# Editing a minibinder against a Strongylidae tuberin N-terminal domain

A leucine near the end of the target chain lay beneath a cluster of arginine and tyrosine side chains from the starting binder. It marked one edge of a helical, largely hydrophobic site on a tuberin N-terminal domain-containing protein from Strongylidae, and the binder was a 73-residue minibinder. All structures and effects described here are model predictions, untested by experiment.

Target sequence: MLNDPDTKIPTLRVLIEMTESQYTSLGLALRHTFFTTIKDMGCEELSVKWLNVLSEYGKTITGFEKEMDVLVASWIEETLLAKDHPQALLVLQLAQHLIQHNSAFIGEEYMKSIVHAVCVRACKTMDPLISHCLDVLDNVLKYG

Starting binder: SLEERMRRLQASRPTSDEAEYYREPAEIFWDPYEAMVARGRANRRRLDNLRAPAERYLERYEAAVERERRRRR

Backbone model:
Amino acid sequence: MLNDPDTKIPTLRVLIEMTESQYTSLGLALRHTFFTTIKDMGCEELSVKWLNVLSEYGKTITGFEKEMDVLVASWIEETLLAKDHPQALLVLQLAQHLIQHNSAFIGEEYMKSIVHAVCVRACKTMDPLISHCLDVLDNVLKYG
Amino acid sequence: SLEERMRRLQASRPTSDEAEYYREPAEIFWDPYEAMVARGRANRRRLDNLRAPAERYLERYEAAVERERRRRR
Repeated sequence: MLNDPDTKIPTLRVLIEMTESQYTSLGLALRHTFFTTIKDMGCEELSVKWLNVLSEYGKTITGFEKEMDVLVASWIEETLLAKDHPQALLVLQLAQHLIQHNSAFIGEEYMKSIVHAVCVRACKTMDPLISHCLDVLDNVLKYG
Repeated sequence: SLEERMRRLQASRPTSDEAEYYREPAEIFWDPYEAMVARGRANRRRLDNLRAPAERYLERYEAAVERERRRRR
């Protein structure tokens, strides 16, 4: 169960909570496993929520600064520039959270990509996500 | 006026990476706003959701341009 790749999803929350020892080699290895599992799951409800939790520990602490930027930018493009994606709201909330807490560590290239996709989405007429897009942009102006 | 300030942005050449970071969002919101005003048919809420972000990013662009100008002197 715990070591079976196909059952990773149910155990992720427990494993993240067990990594309170953030500065040990074991804690770092577990965080690598968590991030890899999130990445392998793709943009789904659980993986977006877990990436949001992981981002609270800061990108420099997780050891995946660039990889996290690449992943978030990829999910923004997947959810906002596609026609309809069920996780678009959760990904916007993740972006809002990430910018609020980690803006100094987001690479400029990836911040530009995130801002571009959110701006394009916010310009769509009658889109139910416009207010959420504007909230992300408010954090860009406030923290970025 | 906001229209004059946006024309100035649109006519300007690149000055700094910071200024260019703010130019793109400002233009992304301004262009559809301007098109809707020209048609005279958009509701107020839609116009405000385009104009306000355009103006906020324009303000950041203008500040970045001024910082670069002072740095070069």

The binder's second helix lay across target residues including M111, K112, C119 and C123, while its third covered L134, D138 and that leucine, L141. Each variant was made from the working design, the best one so far, and compared with it.

## Y to H at position 57

Y57, on the binder's third helix, packed against target L141. With H engineered in its place, the target was predicted to find the binder a far looser partner. No reliable bound arrangement emerged. Histidine keeps an aromatic ring, but a smaller, more polar one that probably covers a leucine less well.

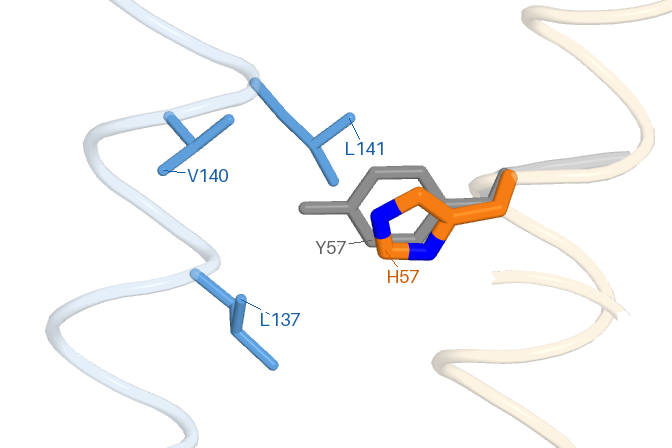
Y to H at position 57, overlaid on the earlier pose near target L137, V140 and L141, with the old side chain gray, the new one orange and target residues blue. Each close-up shows one of several predicted models, with close polar atoms joined by dashes; the text counts only contacts that most of the models share.

## Y to I at position 57

The same tyrosine over target L141 was next exchanged for isoleucine. Against the target, this form performed far worse in the predictions than the working design, and its placement was uncertain. Hydrophobicity alone seemed insufficient, perhaps because a short, branched side chain lacks tyrosine's reach and flat face.

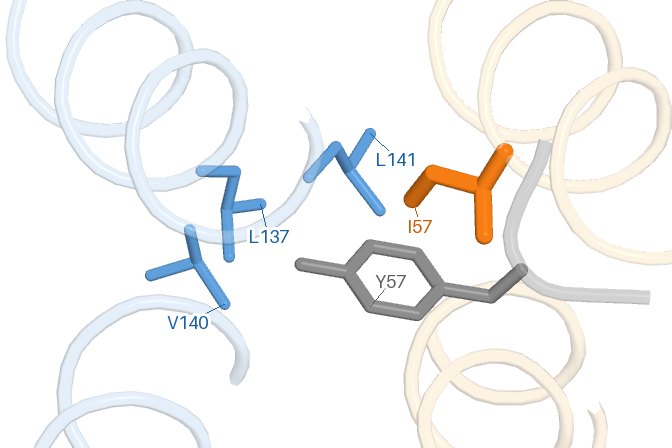
Y to I at position 57, with target L137, V140 and L141.

## M to F at position 36

M36, on the binder's second helix, only grazed target T125. When the binder carried F there, its predicted affinity fell sharply, and it could not be docked convincingly. So faint an original contact does not explain the loss, though a rigid ring may fit badly where flexible methionine can adapt.

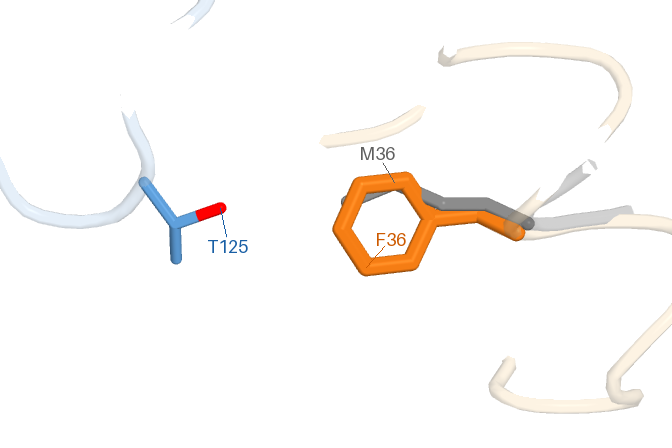
M to F at position 36, overlaid on the earlier pose beside target T125.

## Y to H at position 21

Y21, on the binder's second helix, rested against target M111 and K112. With H installed, the design was predicted to be a far inferior binder, with no dependable binding mode. Methionine and the hydrocarbon stem of lysine offer nonpolar surface, which probably suits a larger, less polar ring.

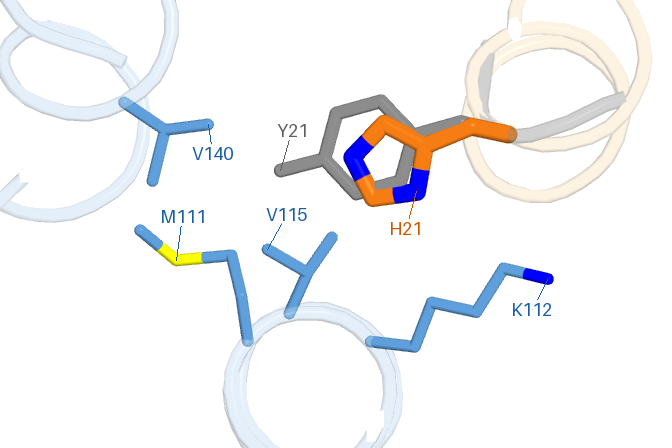
Y to H at position 21, overlaid on the earlier pose near target M111, K112, V115 and V140.

## Y to M at position 57

This edit put methionine in place of the tyrosine packed on target L141. The target was expected to hold the resulting binder far more loosely, and the modelled complex was unreliable. Methionine is long and nonpolar, so its result, alongside those of histidine and isoleucine, suggested a need for tyrosine's broad ring, its hydroxyl, or both.

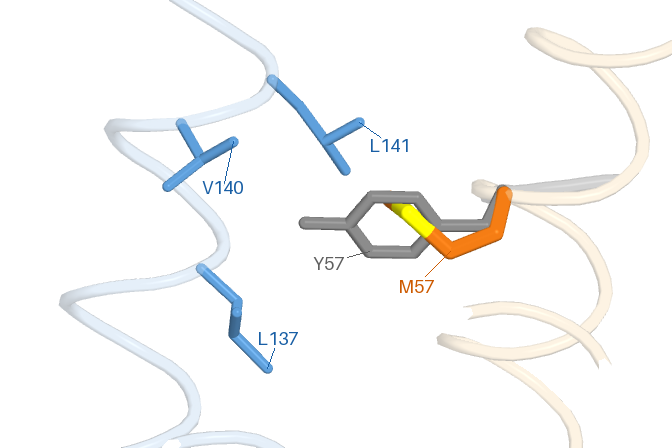
Y to M at position 57, overlaid on the earlier pose near target L137, V140 and L141.

## Y to W at position 21

Here tryptophan replaced the binder's tyrosine against target M111 and K112. This form was computed to perform about on a par with the working design. W21 kept the M111 contact and traded K112 for V115. A large aromatic face therefore seemed to serve where histidine had not, but with no clear gain, Y21 stayed.

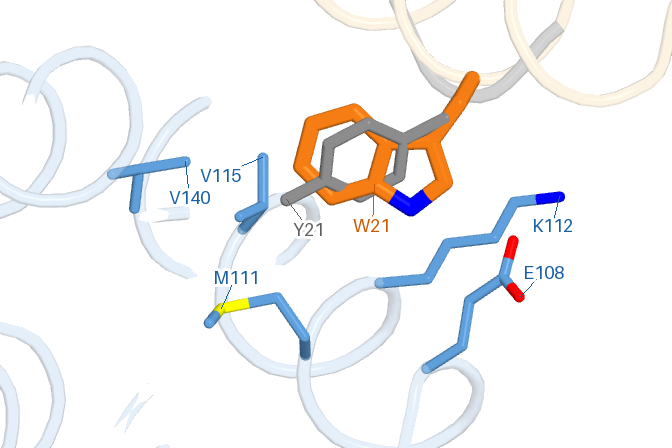
Y to W at position 21, with target E108, M111, K112, V115 and V140.

## E to K at position 24

E24, on the binder's second helix, formed a hydrogen bond with target H116. Once the binder carried K there, its predicted affinity rose greatly, and this variant became the working design.

K24 gave up the hydrogen bond and packed on target C119 and C123, and the binder shifted on the site. Its I28 gained contacts with target A122, C123 and L137, while its F29 lost those with C119, A122 and C123. Although the edit reversed a charge, the new contacts involved packing. Lysine's long hydrocarbon stem probably suited the fairly nonpolar cysteines better than glutamate did, though the rearrangement may have mattered as much.

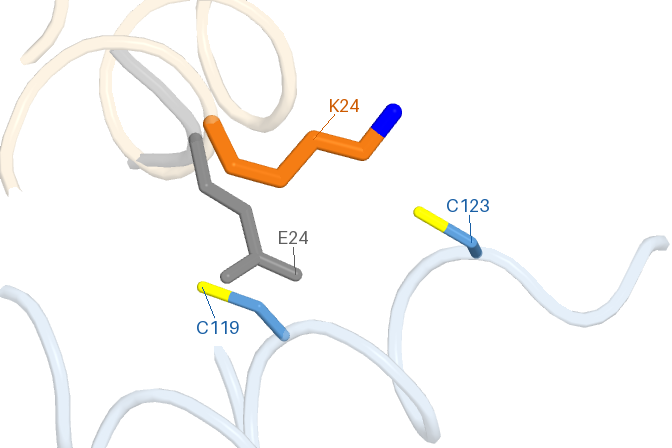
E to K at position 24, with the old binder overlaid on the new pose beside target C119 and C123.

## R to W at position 60

R60, on the binder's third helix, both packed on target L141 and hydrogen-bonded to its backbone. With W installed alongside K24, the design proved a much poorer binder in the predictions, and no trustworthy pose was found. Tryptophan offers ample nonpolar surface but probably could not reproduce the reach and geometry of arginine's hydrogen bond.

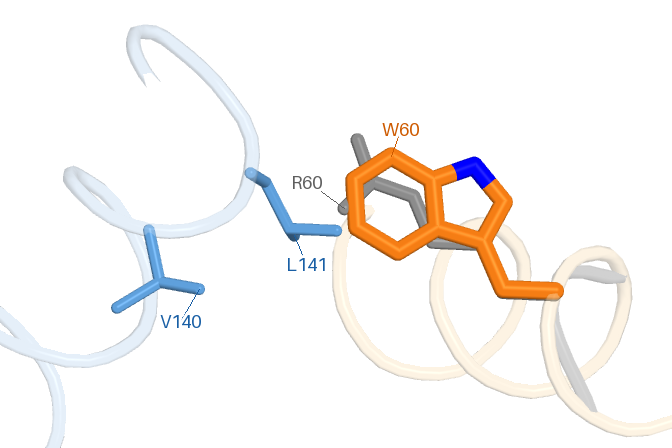
R to W at position 60, overlaid on the earlier pose near target V140 and L141.

## L to I at position 50

L50, on the binder's third helix, had packed on target C123 at the start but now only brushed L134. With I engineered in, the target was predicted to find the binder a much looser partner, and the fit became uncertain. The contacts leave this unexplained. Isoleucine branches closer to the backbone and may have disturbed the binder's own helix packing.

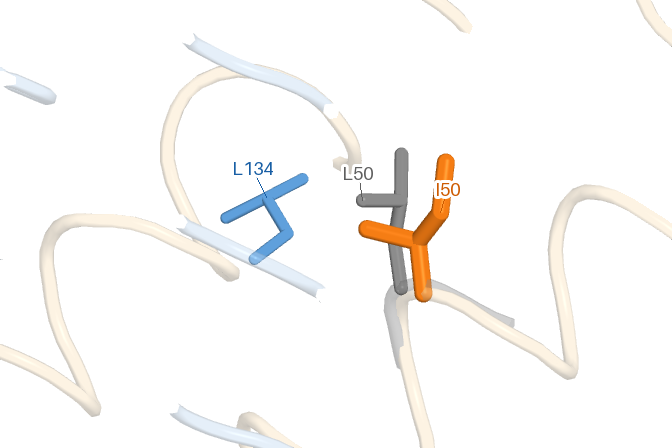
L to I at position 50, overlaid on the earlier pose beside target L134.

## I to A at position 28

I28, on the binder's second helix, now sat among target C119, A122, C123 and L137. The A form was modelled as performing far worse than the working design and had no well-defined place on the target. A lone methyl group probably left this hydrophobic patch unfilled.

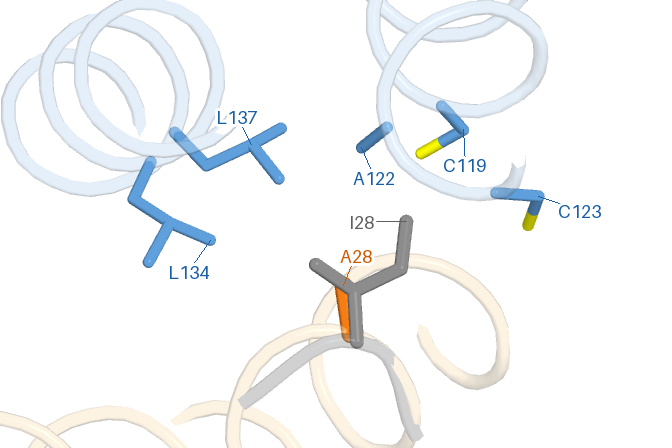
I to A at position 28, overlaid on the earlier pose near target C119, A122, C123, L134 and L137.

## I to F at position 28

The same isoleucine, against target C119, A122, C123 and L137, was then exchanged for phenylalanine. With the binder carrying F, its computed affinity dropped steeply, and the docking was doubtful. Together with the alanine result, this suggested a snug space, too large for a methyl group and too small or differently shaped for a ring.

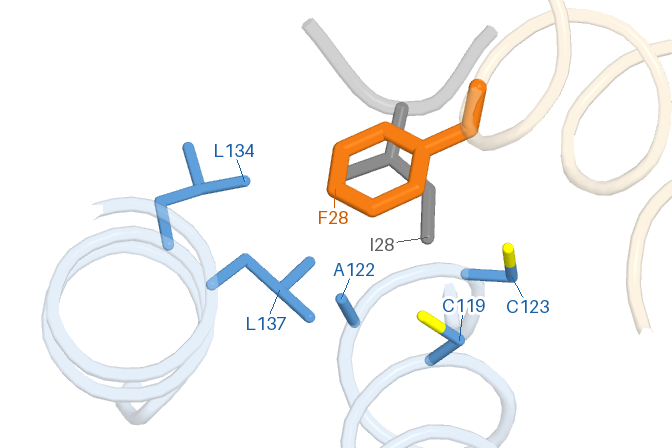
I to F at position 28, with target C119, A122, C123, L134 and L137.

## P to L at position 25

P25, on the binder's second helix, packed against target C119 and L137. With L installed, the design was expected to be a far inferior binder, and no credible complex emerged. Proline is compact and constrains the backbone, so leucine may have crowded the interface or altered the helix.

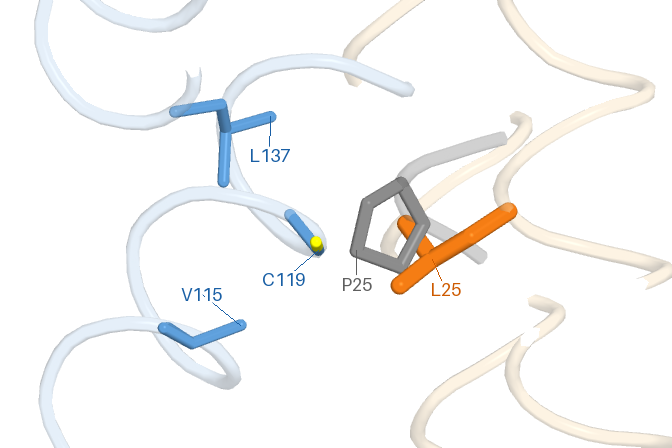
P to L at position 25, overlaid on the earlier pose near target V115, C119 and L137.

## R to L at position 60

Leucine replaced the binder's arginine that lay against target L141 and bonded to its backbone. The target was predicted to grip this variant far less tightly, with no dependable arrangement between them. Leucine's side chain cannot donate a hydrogen bond. Like tryptophan, it pointed to a need for arginine's long reach and polar tip.

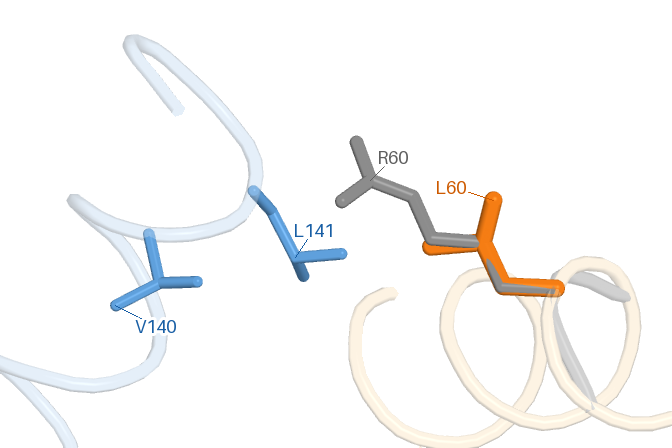
R to L at position 60, overlaid on the earlier pose near target V140 and L141.

## P to F at position 25

Phenylalanine took the place of the binder's proline against target C119 and L137. This form fared far worse than the working design in the predictions and could not be placed reliably. As with leucine, added bulk or lost backbone rigidity could be responsible, and the variants did not separate these causes.

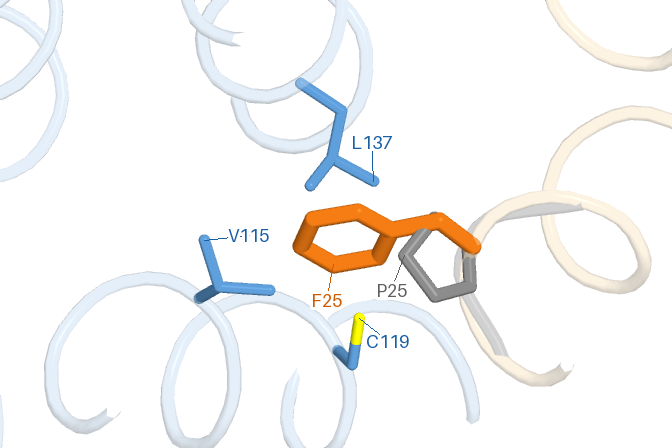
P to F at position 25, overlaid on the earlier pose near target V115, C119 and L137.

## P to R at position 53

P53, on the binder's third helix, lightly touched target D138 and L141. When the binder carried R there, its predicted affinity fell. Yet R53 packed on both residues and formed a salt bridge with D138, and the binder's R56 gained a hydrogen bond to the L141 backbone. These additions do not explain the decline. Exposed salt bridges often contribute little, and losing proline may have reshaped the helix.

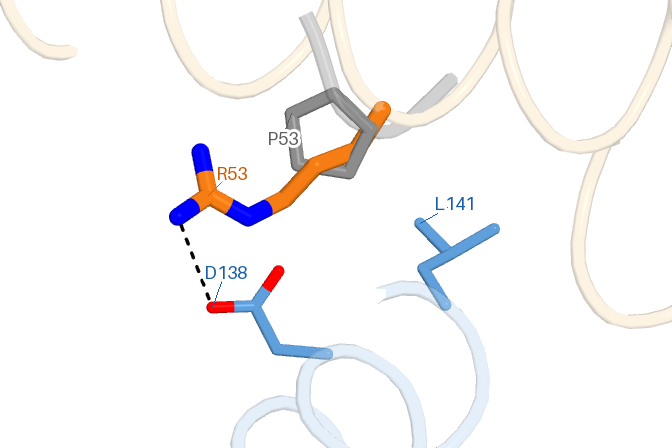
P to R at position 53, with target D138 and L141.

## P to N at position 32

P32, on the binder's second helix, had no consistent contact with the target. With N installed, the design was predicted to be a superior binder, and it became the working design. N32 only skimmed target I130 and L134, while the binder's K24 lost its contact with C123. That hardly accounts for the gain. Removing proline may instead have let the helix settle more comfortably.

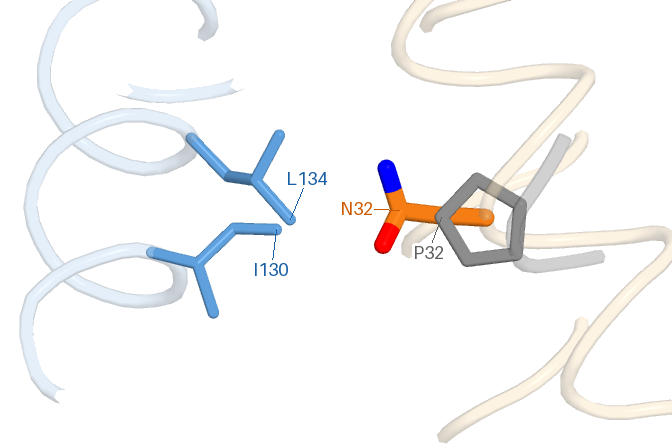
P to N at position 32, with target I130 and L134.

## The final design

The best design overall carried E to K at position 24 and P to N at position 32. It was predicted to bind far better than the start, with a confidently modelled interface.

Final binder: SLEERMRRLQASRPTSDEAEYYRKPAEIFWDNYEAMVARGRANRRRLDNLRAPAERYLERYEAAVERERRRRR

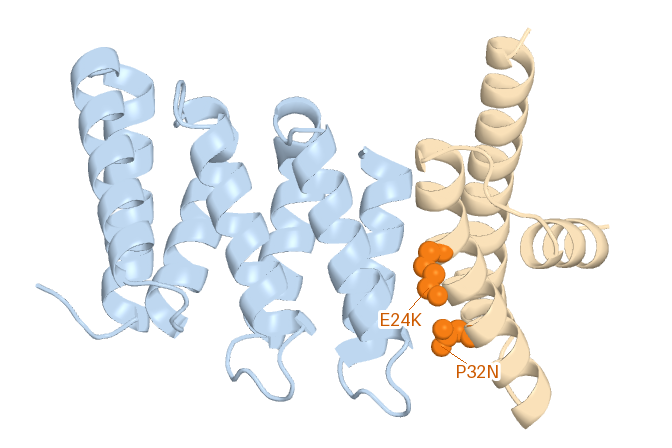
The final complex, with the target pale blue, the binder pale orange and the side chains that differ from the start as orange spheres.

## What this target wants from a binder

The predictions favored close hydrophobic packing from the binder's second helix. Position 21 suited a large aromatic, Y or W, with the final tyrosine against target K112 and V115. K24 and compact P25 covered target C119, and medium-sized I28 fitted against C119, A122 and C123. F29, never varied, packed on target L134 and L137. At the edge, N was preferred to P at position 32.

On the third helix, the predictions favored side chains that both packed and hydrogen-bonded to the target's backbone. In the final design, Y57 packed on target L137 and L141 and bonded to the L137 backbone, while R60 packed on L141 and bonded to its backbone. R56, also never varied, lay against L141.

The predictions argued against histidine at binder position 21, bulky hydrophobics at 25, a much smaller or larger residue at 28, and any of the tested replacements for Y57 and R60. Even the lightly contacting M36, L50 and P53 were better kept, and the salt bridge from position 53 to target D138 brought no net predicted benefit.